Researcher: The target is a PaaX family transcriptional regulator from the unclassified Parcubacteria group, possibly a single domain of it.

Target sequence: MTKEGEKVLRKWELADYSLRKPKKWDGKWRMIIFDIPEKKRKVRKQISTLFNQAGLHRLQDSVWVYPYDCEDIIGLLKTDFGIGKDLLYVIANEIENDKHLRSEFGLLNS

Starting nanobody, numbered sequentially: QVQLQESGGGLVQAGGSLRLSCAASGTISSNDFTGWYRQAPGKQREWVAGILSSGIKAYADFVKGRFTISRDNAKNTVFLQMNSLKPEDTAVYYCNRRVLRGGSSSNPWGKGTQVTVSS

A model of the two together, with the target as the first chain:
């Protein structure tokens, strides 16, 4: 385990603790888009593992979505993984044809 | 290396329409995200809309159904159809294409196209 790996594990526990699921969804999607170069594929795999454990849904390679606030996990990526310039975080009021996403997160209002 | 060129801006009255184009030259990745952004004087650049290579489209809150993003794969061009324009939409509009797995240094910004909406 590298020093960087140990930092990631400690921050993972904090990010996992900090992620909150509000009582009501605000109708907005948090999209995390990263373009980590192929030479850093270990970092990309570590982030994918983190995102899966945090409950984010993968829309496609390097594109992830979550219905709730992600600021804590974004902070972790910027500080502990050093990928701030390889990361785009956007909040979308609308993703076209999002029924599958709503189903994935239990947001179909059923 | 991809080069981007925005076009289609101009002066239009409130309620009017414009269609912005983001033409890409060079090799296009099959896995990318193209976004439109805007920057008004004294403000930070803000995301407007985006389209994934898969065709999935997403929009910022202030769009409220007024803008539509689309892609013509044959021409390697992404469009932003802007309807019901308001003076608040006045800004320089930029496109940015993120080649997924390419790293941030390979993600060029265009030079922007001015959109001015008069009241």
């Amino acid at each position: 385990m590298t020093k960087e790996g140990e930092k990631v594990l400690r921050k993972w526990e904090l990010a996992d603790y900090s992620l909150r699921k509000p009582k009501k969804w605000d109708g907005k999607w948090r999209m995390i888009i990263f373009d980590i170069p192929e030479k850093k594929r270990k970092v990309r795999k570590q982030i994918s593992t983190l995102f899966n454990q945090a409950g984010l849904h993968r829309l496609q390679d390097s594109v992830w979505v979550y219905p709730y606030d992600c600021e804590d996990i974004i902070g972790l990526l910027k500080t502990d993984f050093g990928i701030g310039k390889d990361l785009l975080y956007v909040i979308a009021n609308e993703i076209e044809n999002d029924k599958h996403l709503r189903s994935e997160f239990g947001l179909l209002n059923s | 290396q991809v080069q981007l060129q925005e076009s289609g801006g101009g002066l239009v009255q409130a309620g009017g329409s414009l269609r912005l184009s983001c033409a890409a030259s060079g090799t296009i990745s099959s896995n990318d995200f193209t976004g439109w952004y805007r920057q008004a004087p004294g403000k930070q650049r803000e995301w407007v809309a985006g389209i994934l290579s898969s065709g999935i489209k997403a929009y910022a809150d202030f769009v409220k159904g007024r803008f539509t993003i689309s892609r013509d794969n044959a021409k390697n061009t992404v469009f932003l159809q802007m309807n019901s324009l308001k003076p608040e939409d006045t800004a320089v509009y930029y496109c940015n294409r993120r080649v997924l797995r390419g790293g941030s240094s390979s993600n060029p910004w265009g030079k922007g196209t001015q959109v001015t909406v008069s009241s």

Modeller: Every structure here, and every verdict on whether binding rises, falls or holds, is computed rather than measured.

Researcher: What does Y59E+R101K do? The binder's Tyr59, in CDR2, pairs its backbone with target Asn93 and Glu94 and rests against Glu94 and Glu96. Its Arg101, in CDR3, forms salt bridges with target Glu38 and Asp61 but lies near Arg44.

Modeller: The predicted effect is strongly negative, and no reliable pose emerges. A glutamate beside the target's glutamates would plausibly be repelled, though the two mutations cannot be separated.

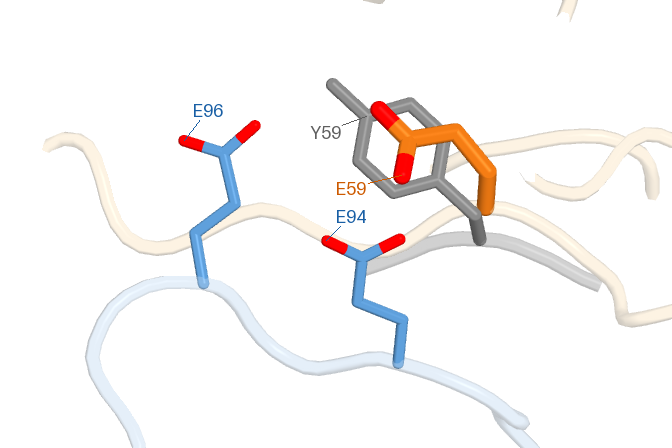
Y59E overlaid on the earlier pose near target Glu94 and Glu96, with the old side chain gray, the new one orange and target residues blue. Throughout, dashed lines are the polar contacts of just the one model drawn; only those that persist from model to model count as bonds in the text.

Researcher: And S53L+K57R, both in CDR2? Ser53 hydrogen-bonds to target Gln60, while Lys57 lies against target Glu96 and pairs with its backbone.

Modeller: Expected affinity is about unchanged. Arg57 adds a salt bridge to Glu96, but Leu53 only grazes Gln60, which also loses hydrogen bonds from binder Asn31 and Ser54 while gaining one from binder Asp32. Gains and losses may cancel.

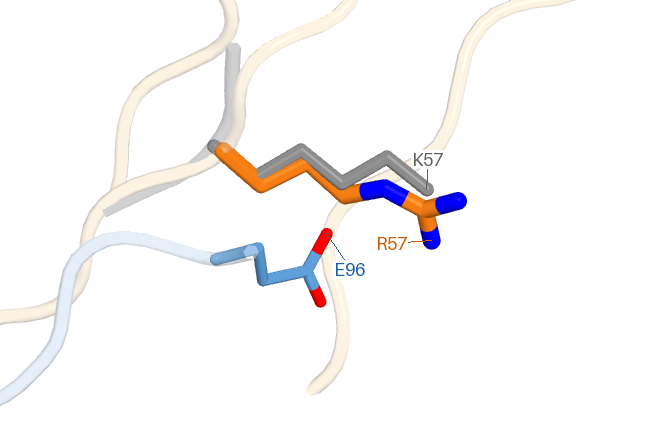
K57R beside target Glu96.

Researcher: What about L100F+G103D in CDR3? Leu100 sits against target Ser62, and Gly103 just brushes target Asp35, Ile36, Pro37 and Asp86.

Modeller: The pair is computed to be neutral. Phe100 reaches target Ile33, Asp35 and Val63 as well as Ser62, while Asp103 finds no lasting partner. Wider contact brings no net benefit here.

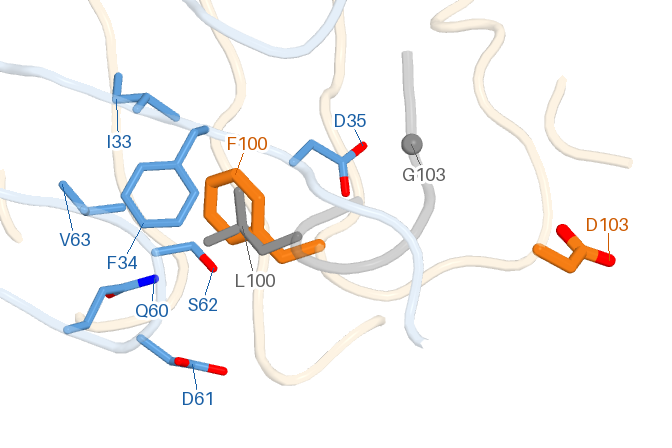
L100F+G103D with target residues including Ile33, Asp35, Ser62 and Val63.

Researcher: How does S54Y+Y59F fare? Binder Ser54 hydrogen-bonds to target Gln60, and binder Tyr59, besides its backbone pairing, hydrogen-bonds to target Glu96.

Modeller: The modelled interface deteriorates sharply, leaving no trustworthy pose. Tyrosine may be too bulky for a serine's place near Gln60, but this design alone cannot assign blame.

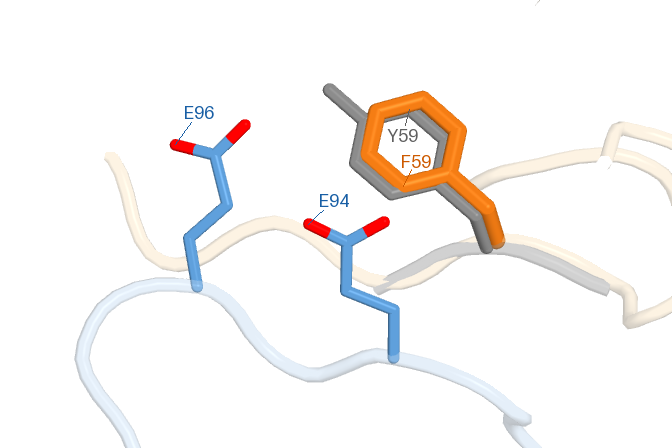
Y59F overlaid on the earlier pose, with target Glu94 and Glu96.

Researcher: What happens with R101V+S105D in CDR3? Arg101 has its salt bridges to target Glu38 and Asp61, next to Arg44. Ser105 makes no consistent contact.

Modeller: This is expected to enhance affinity, and it becomes the incumbent. Val101 only skims target Asp35, and Asp105 has no stable partner. Elsewhere, binder Ile56 meets target Leu59 and binder Ser104 gains a backbone hydrogen bond to target Asp35, while Ser53 loses its bond to Gln60. Relief from repulsion by Arg44 may outweigh the lost salt bridges, although neither mutation is isolated.

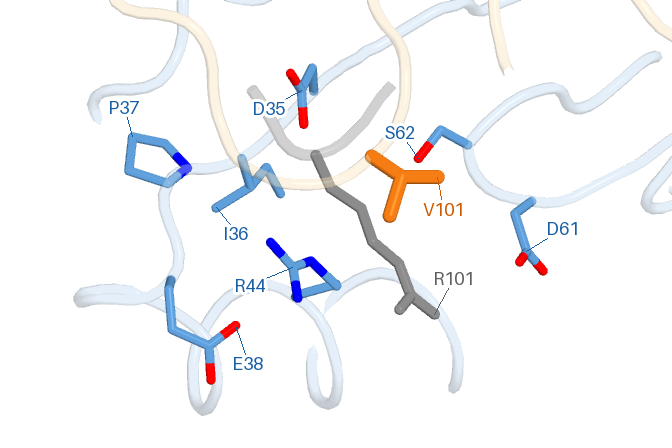
R101V among target Asp35, Glu38, Arg44 and Asp61.

Researcher: What of I56T, in CDR2, where the isoleucine leans on target Leu59?

Modeller: It is computed to be unfavorable, with no dependable pose. Threonine keeps the branched shape but is smaller and polar, so this spot probably prefers a hydrophobic side chain.

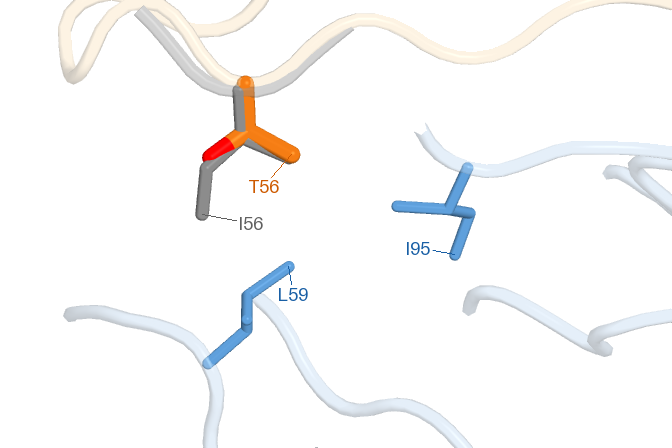
I56T near target Leu59 and Ile95.

Researcher: And L100N+V101G? In the incumbent, Leu100 touches target Ile33 and makes a backbone hydrogen bond to Ser62, while Val101 scarcely reaches target Asp35.

Modeller: The modelled interface improves, and both mutations are carried forward. Asn100 hydrogen-bonds to target Ser62 and rests on target Asp61. The Gly101 backbone bonds to target Asp35 and pairs with the backbone of Ile36 and Glu38. Glycine's flexibility probably lets CDR3 lie closely along that loop, though the credit belongs to the pair. Contacts shift elsewhere too: binder Tyr37 meets target Leu88, and binder Leu52 replaces Ile56 against target Leu59.

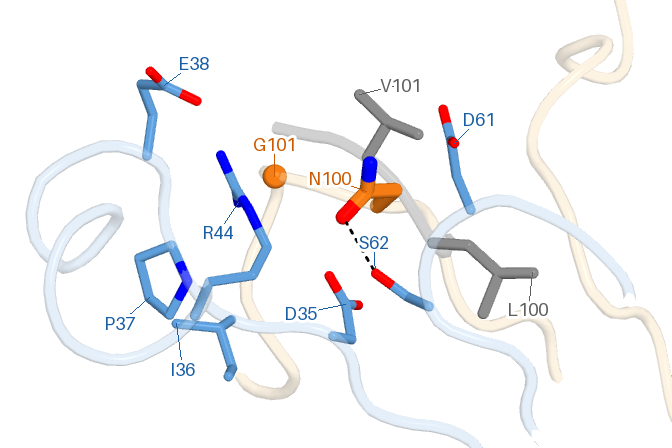
L100N+V101G beside target Asp35, Ile36, Glu38, Asp61 and Ser62.

Researcher: What does S53G do? Binder Ser53 now bonds to target Gln60 through both backbone and side chain.

Modeller: The predicted effect is negligible, so the incumbent stays. Gly53 keeps the backbone bond, suggesting the hydroxyl adds little. Binder Phe33 also loses touch with target Leu88, at no evident cost.

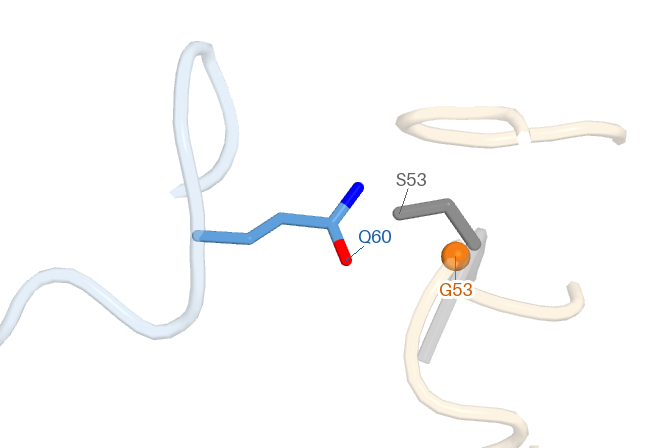
S53G next to target Gln60.

Researcher: And G103Y? The backbone of binder Gly103 hydrogen-bonds to target Asp35.

Modeller: That is expected to reduce affinity. Tyr103 lies against target Pro37, but the bond to Asp35 disappears. Binder Arg98 also leaves Asp35, and binder Ser104 loses its bond to the backbone of target Lys85. The large ring probably pushes CDR3 out of its close fit.

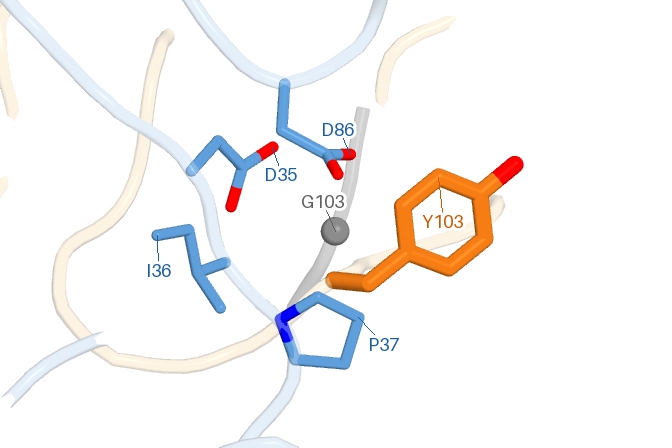
G103Y near target Asp35, Ile36, Pro37 and Asp86.

Researcher: What about L52F+S104T? Leu52, in CDR2, nestles against target Leu59, Gln60 and Val63. Ser104, in CDR3, hydrogen-bonds to target Asp86 and the Lys85 backbone.

Modeller: Together they are computed to be highly unfavorable. Phe52 keeps those neighbors and adds target Met31, while Thr104 holds Lys85 but loses Asp86. Crowding at 52 or the missing bond could contribute, but the contacts hardly explain so large a drop.

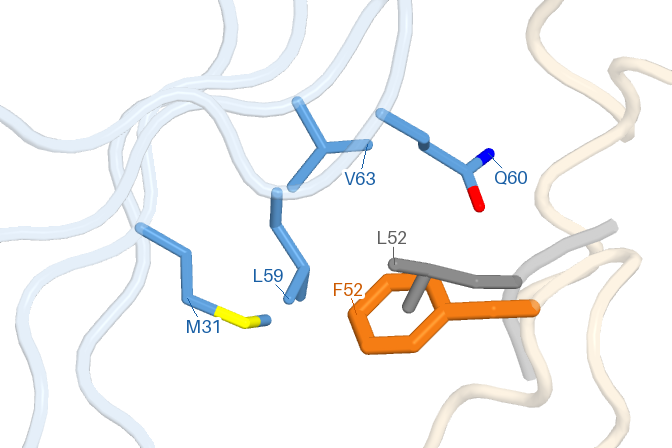
L52F against target Met31, Leu59, Gln60 and Val63.

Researcher: How about G55R+R98M? Gly55, in CDR2, is at the fringe of target Glu96, and Arg98, in CDR3, lies across target Ile33 and Asp35.

Modeller: The predicted effect is negative. Arg55 only grazes target Glu96 and Asn97, and Met98 keeps the old contacts and adds target Leu88. However, the binder loses contacts from Asp32 to target Gln60, Leu52 to target Leu59, and Ala58 to target Met31. Replacing the glycine may distort CDR2, though either mutation could be responsible.

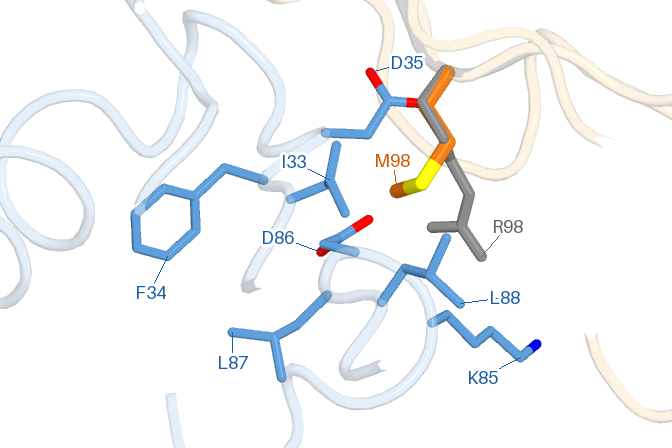
R98M with target residues including Ile33, Asp35 and Leu88.

Researcher: And S53K+V99Y? Binder Ser53 bonds to target Gln60, and Val99, in CDR3, makes a backbone hydrogen bond to target Asp35.

Modeller: The modelled interface holds about level. Both new residues keep the backbone bonds, which probably explains why such different side chains are tolerated.

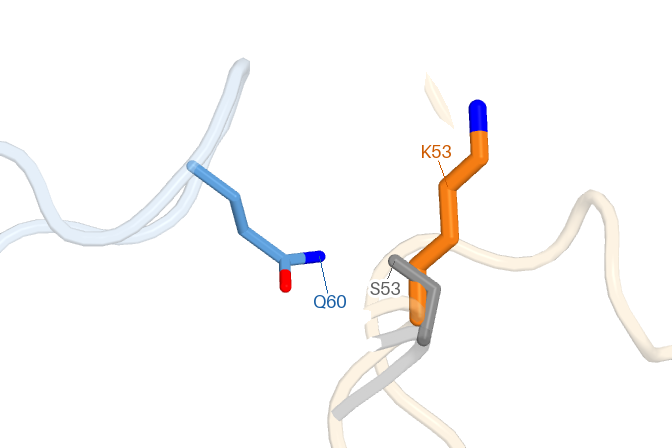
S53K beside target Gln60.

Researcher: What comes of Y59F+R98W? Binder Tyr59 pairs with the backbone of target Asn93 and Glu94 and rests on Glu94. Binder Arg98 covers target Ile33 and Asp35.

Modeller: Affinity is expected to stay much the same. Phe59 preserves those contacts, and Trp98 extends to target Asp86, Leu87 and Leu88 without net gain. The tyrosine hydroxyl looks dispensable here, which points toward S54Y in the earlier collapse, although the surrounding sequence differs.

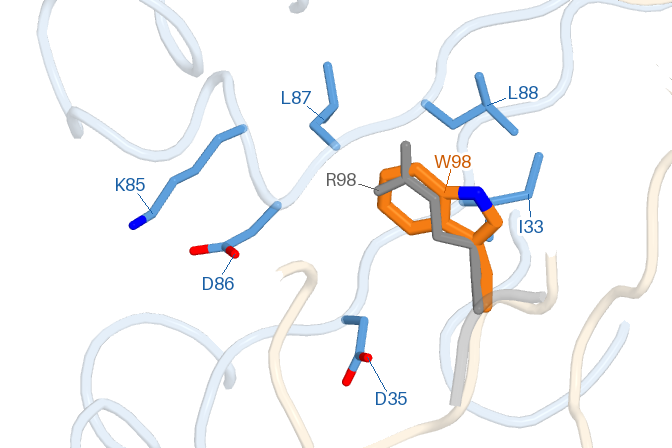
R98W with target residues including Ile33, Asp35, Asp86, Leu87 and Leu88.

Researcher: What about N31T in CDR1? In the incumbent, Asn31 hardly reaches target Gln60.

Modeller: It is computed to be neutral. Thr31 has no persistent contact, and there was probably little to lose.

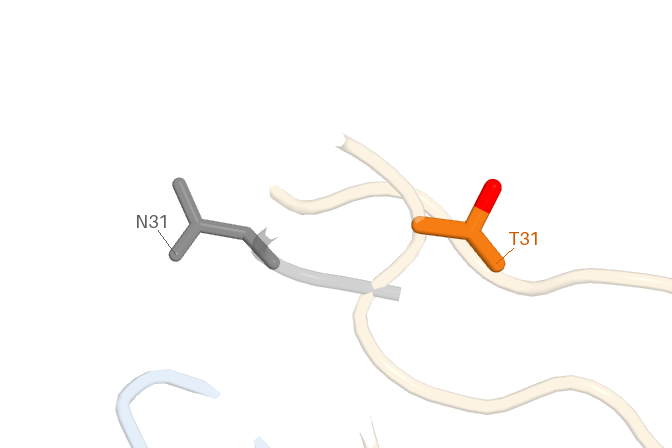
N31T with the old binder overlaid on the new pose and no target residue near enough to draw.

Researcher: And N100Q? Binder Asn100 rests on target Asp61 and hydrogen-bonds to target Ser62.

Modeller: The predicted effect is close to nil. The longer Gln100 gives up the Ser62 bond but touches target Arg44 as well as Asp61, apparently an even trade.

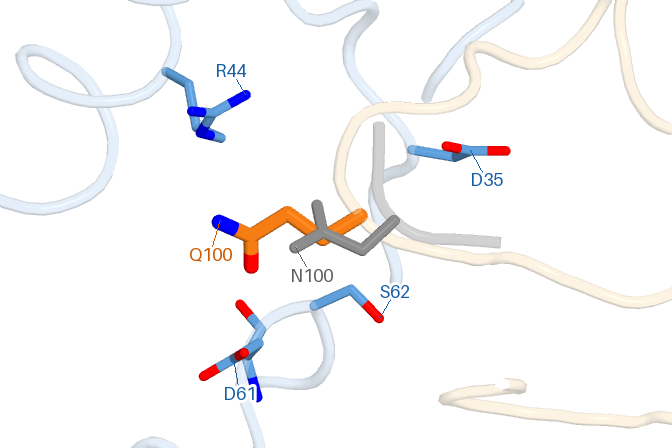
N100Q among target Asp35, Arg44, Asp61 and Ser62.

Researcher: What does L52N+D105W do? Binder Leu52 sits against target Leu59, Gln60 and Val63, and binder Asp105 now forms a salt bridge with target Lys85.

Modeller: It is expected to reduce affinity greatly, and no convincing pose is found. A polar amide on a largely hydrophobic patch could be costly, as could trading a charge pair for a bulky ring. Their shares are unknown.

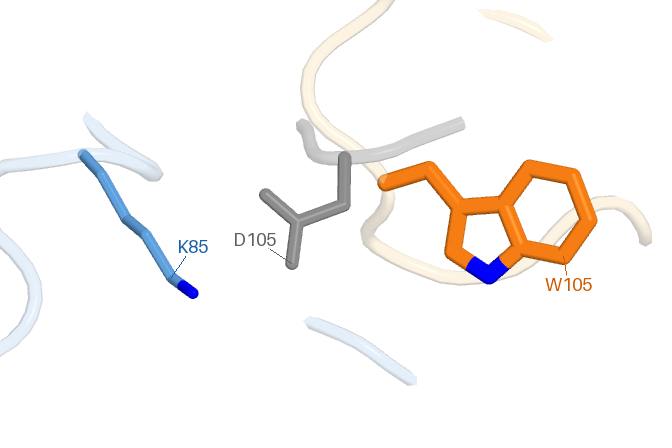
D105W overlaid on the earlier pose, near target Lys85.

Researcher: And K57G? Binder Lys57 lies against target Glu96 and pairs with its backbone.

Modeller: The modelled interface improves, making this the incumbent. Gly57 keeps the pairing and adds a backbone hydrogen bond to Glu96. Binder Phe33 moves from target Leu88 onto Met31 and Val63, and binder Asn31 meets target Asp61. Since the earlier arginine's salt bridge came with no net gain, close backbone approach probably matters more here than charge.

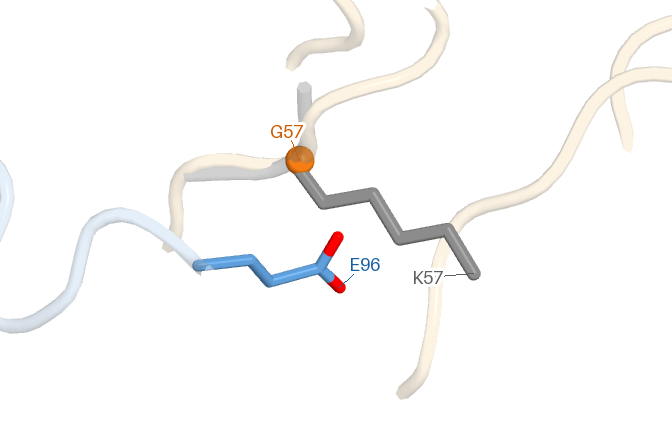
K57G beside target Glu96.

Researcher: Which design is best overall?

Modeller: The one carrying K57G+L100N+R101G+S105D relative to the start. It is computed to be far more favorable, with a confidently predicted interface.

Final sequence: QVQLQESGGGLVQAGGSLRLSCAASGTISSNDFTGWYRQAPGKQREWVAGILSSGIGAYADFVKGRFTISRDNAKNTVFLQMNSLKPEDTAVYYCNRRVNGGGSDSNPWGKGTQVTVSS

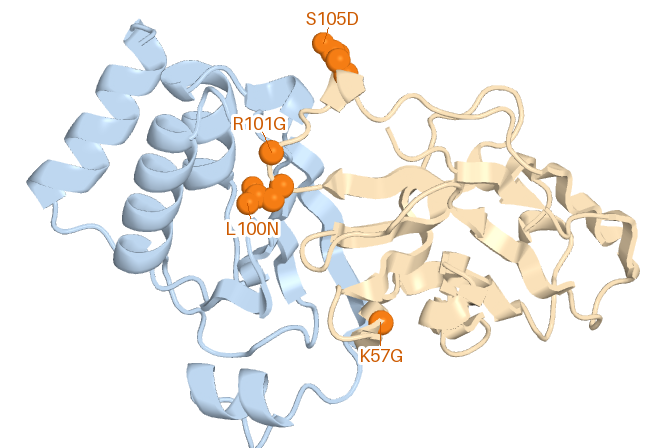
The final complex, with the target pale blue, the binder pale orange and side chains that differ from the start as orange spheres.

Researcher: So what does this target want from a binder?

Modeller: The predictions favor close backbone pairing on either side of a hydrophobic center. In CDR2, Gly57 and an aromatic residue at 59 follow the target from Asn93 to Glu96. In CDR3, Gly101 and Gly103 follow it from Asp35 to Glu38. Between them, binder Phe33, Tyr37, Trp47 and Leu52 cover target Met31, Ile33, Leu59, Val63, Leu88, Val90 and Ala92, though of these binder residues only Leu52 was varied.

The modelled interface also suits a hydrophobic residue at binder 56, an amide at 100, serine at 104 for target Lys85 and Asp86, and possibly aspartate at 105. Binder positions 31, 53 and 99 appear tolerant.

The predictions argue against threonine at binder 56 and a large ring at 103. On the less certain evidence of paired mutations, they also disfavor replacing Leu52, bulk at 54 or 55, an acid at 59 and a long positive side chain at 101. Extra side-chain contacts alone are no reason to expect tighter binding.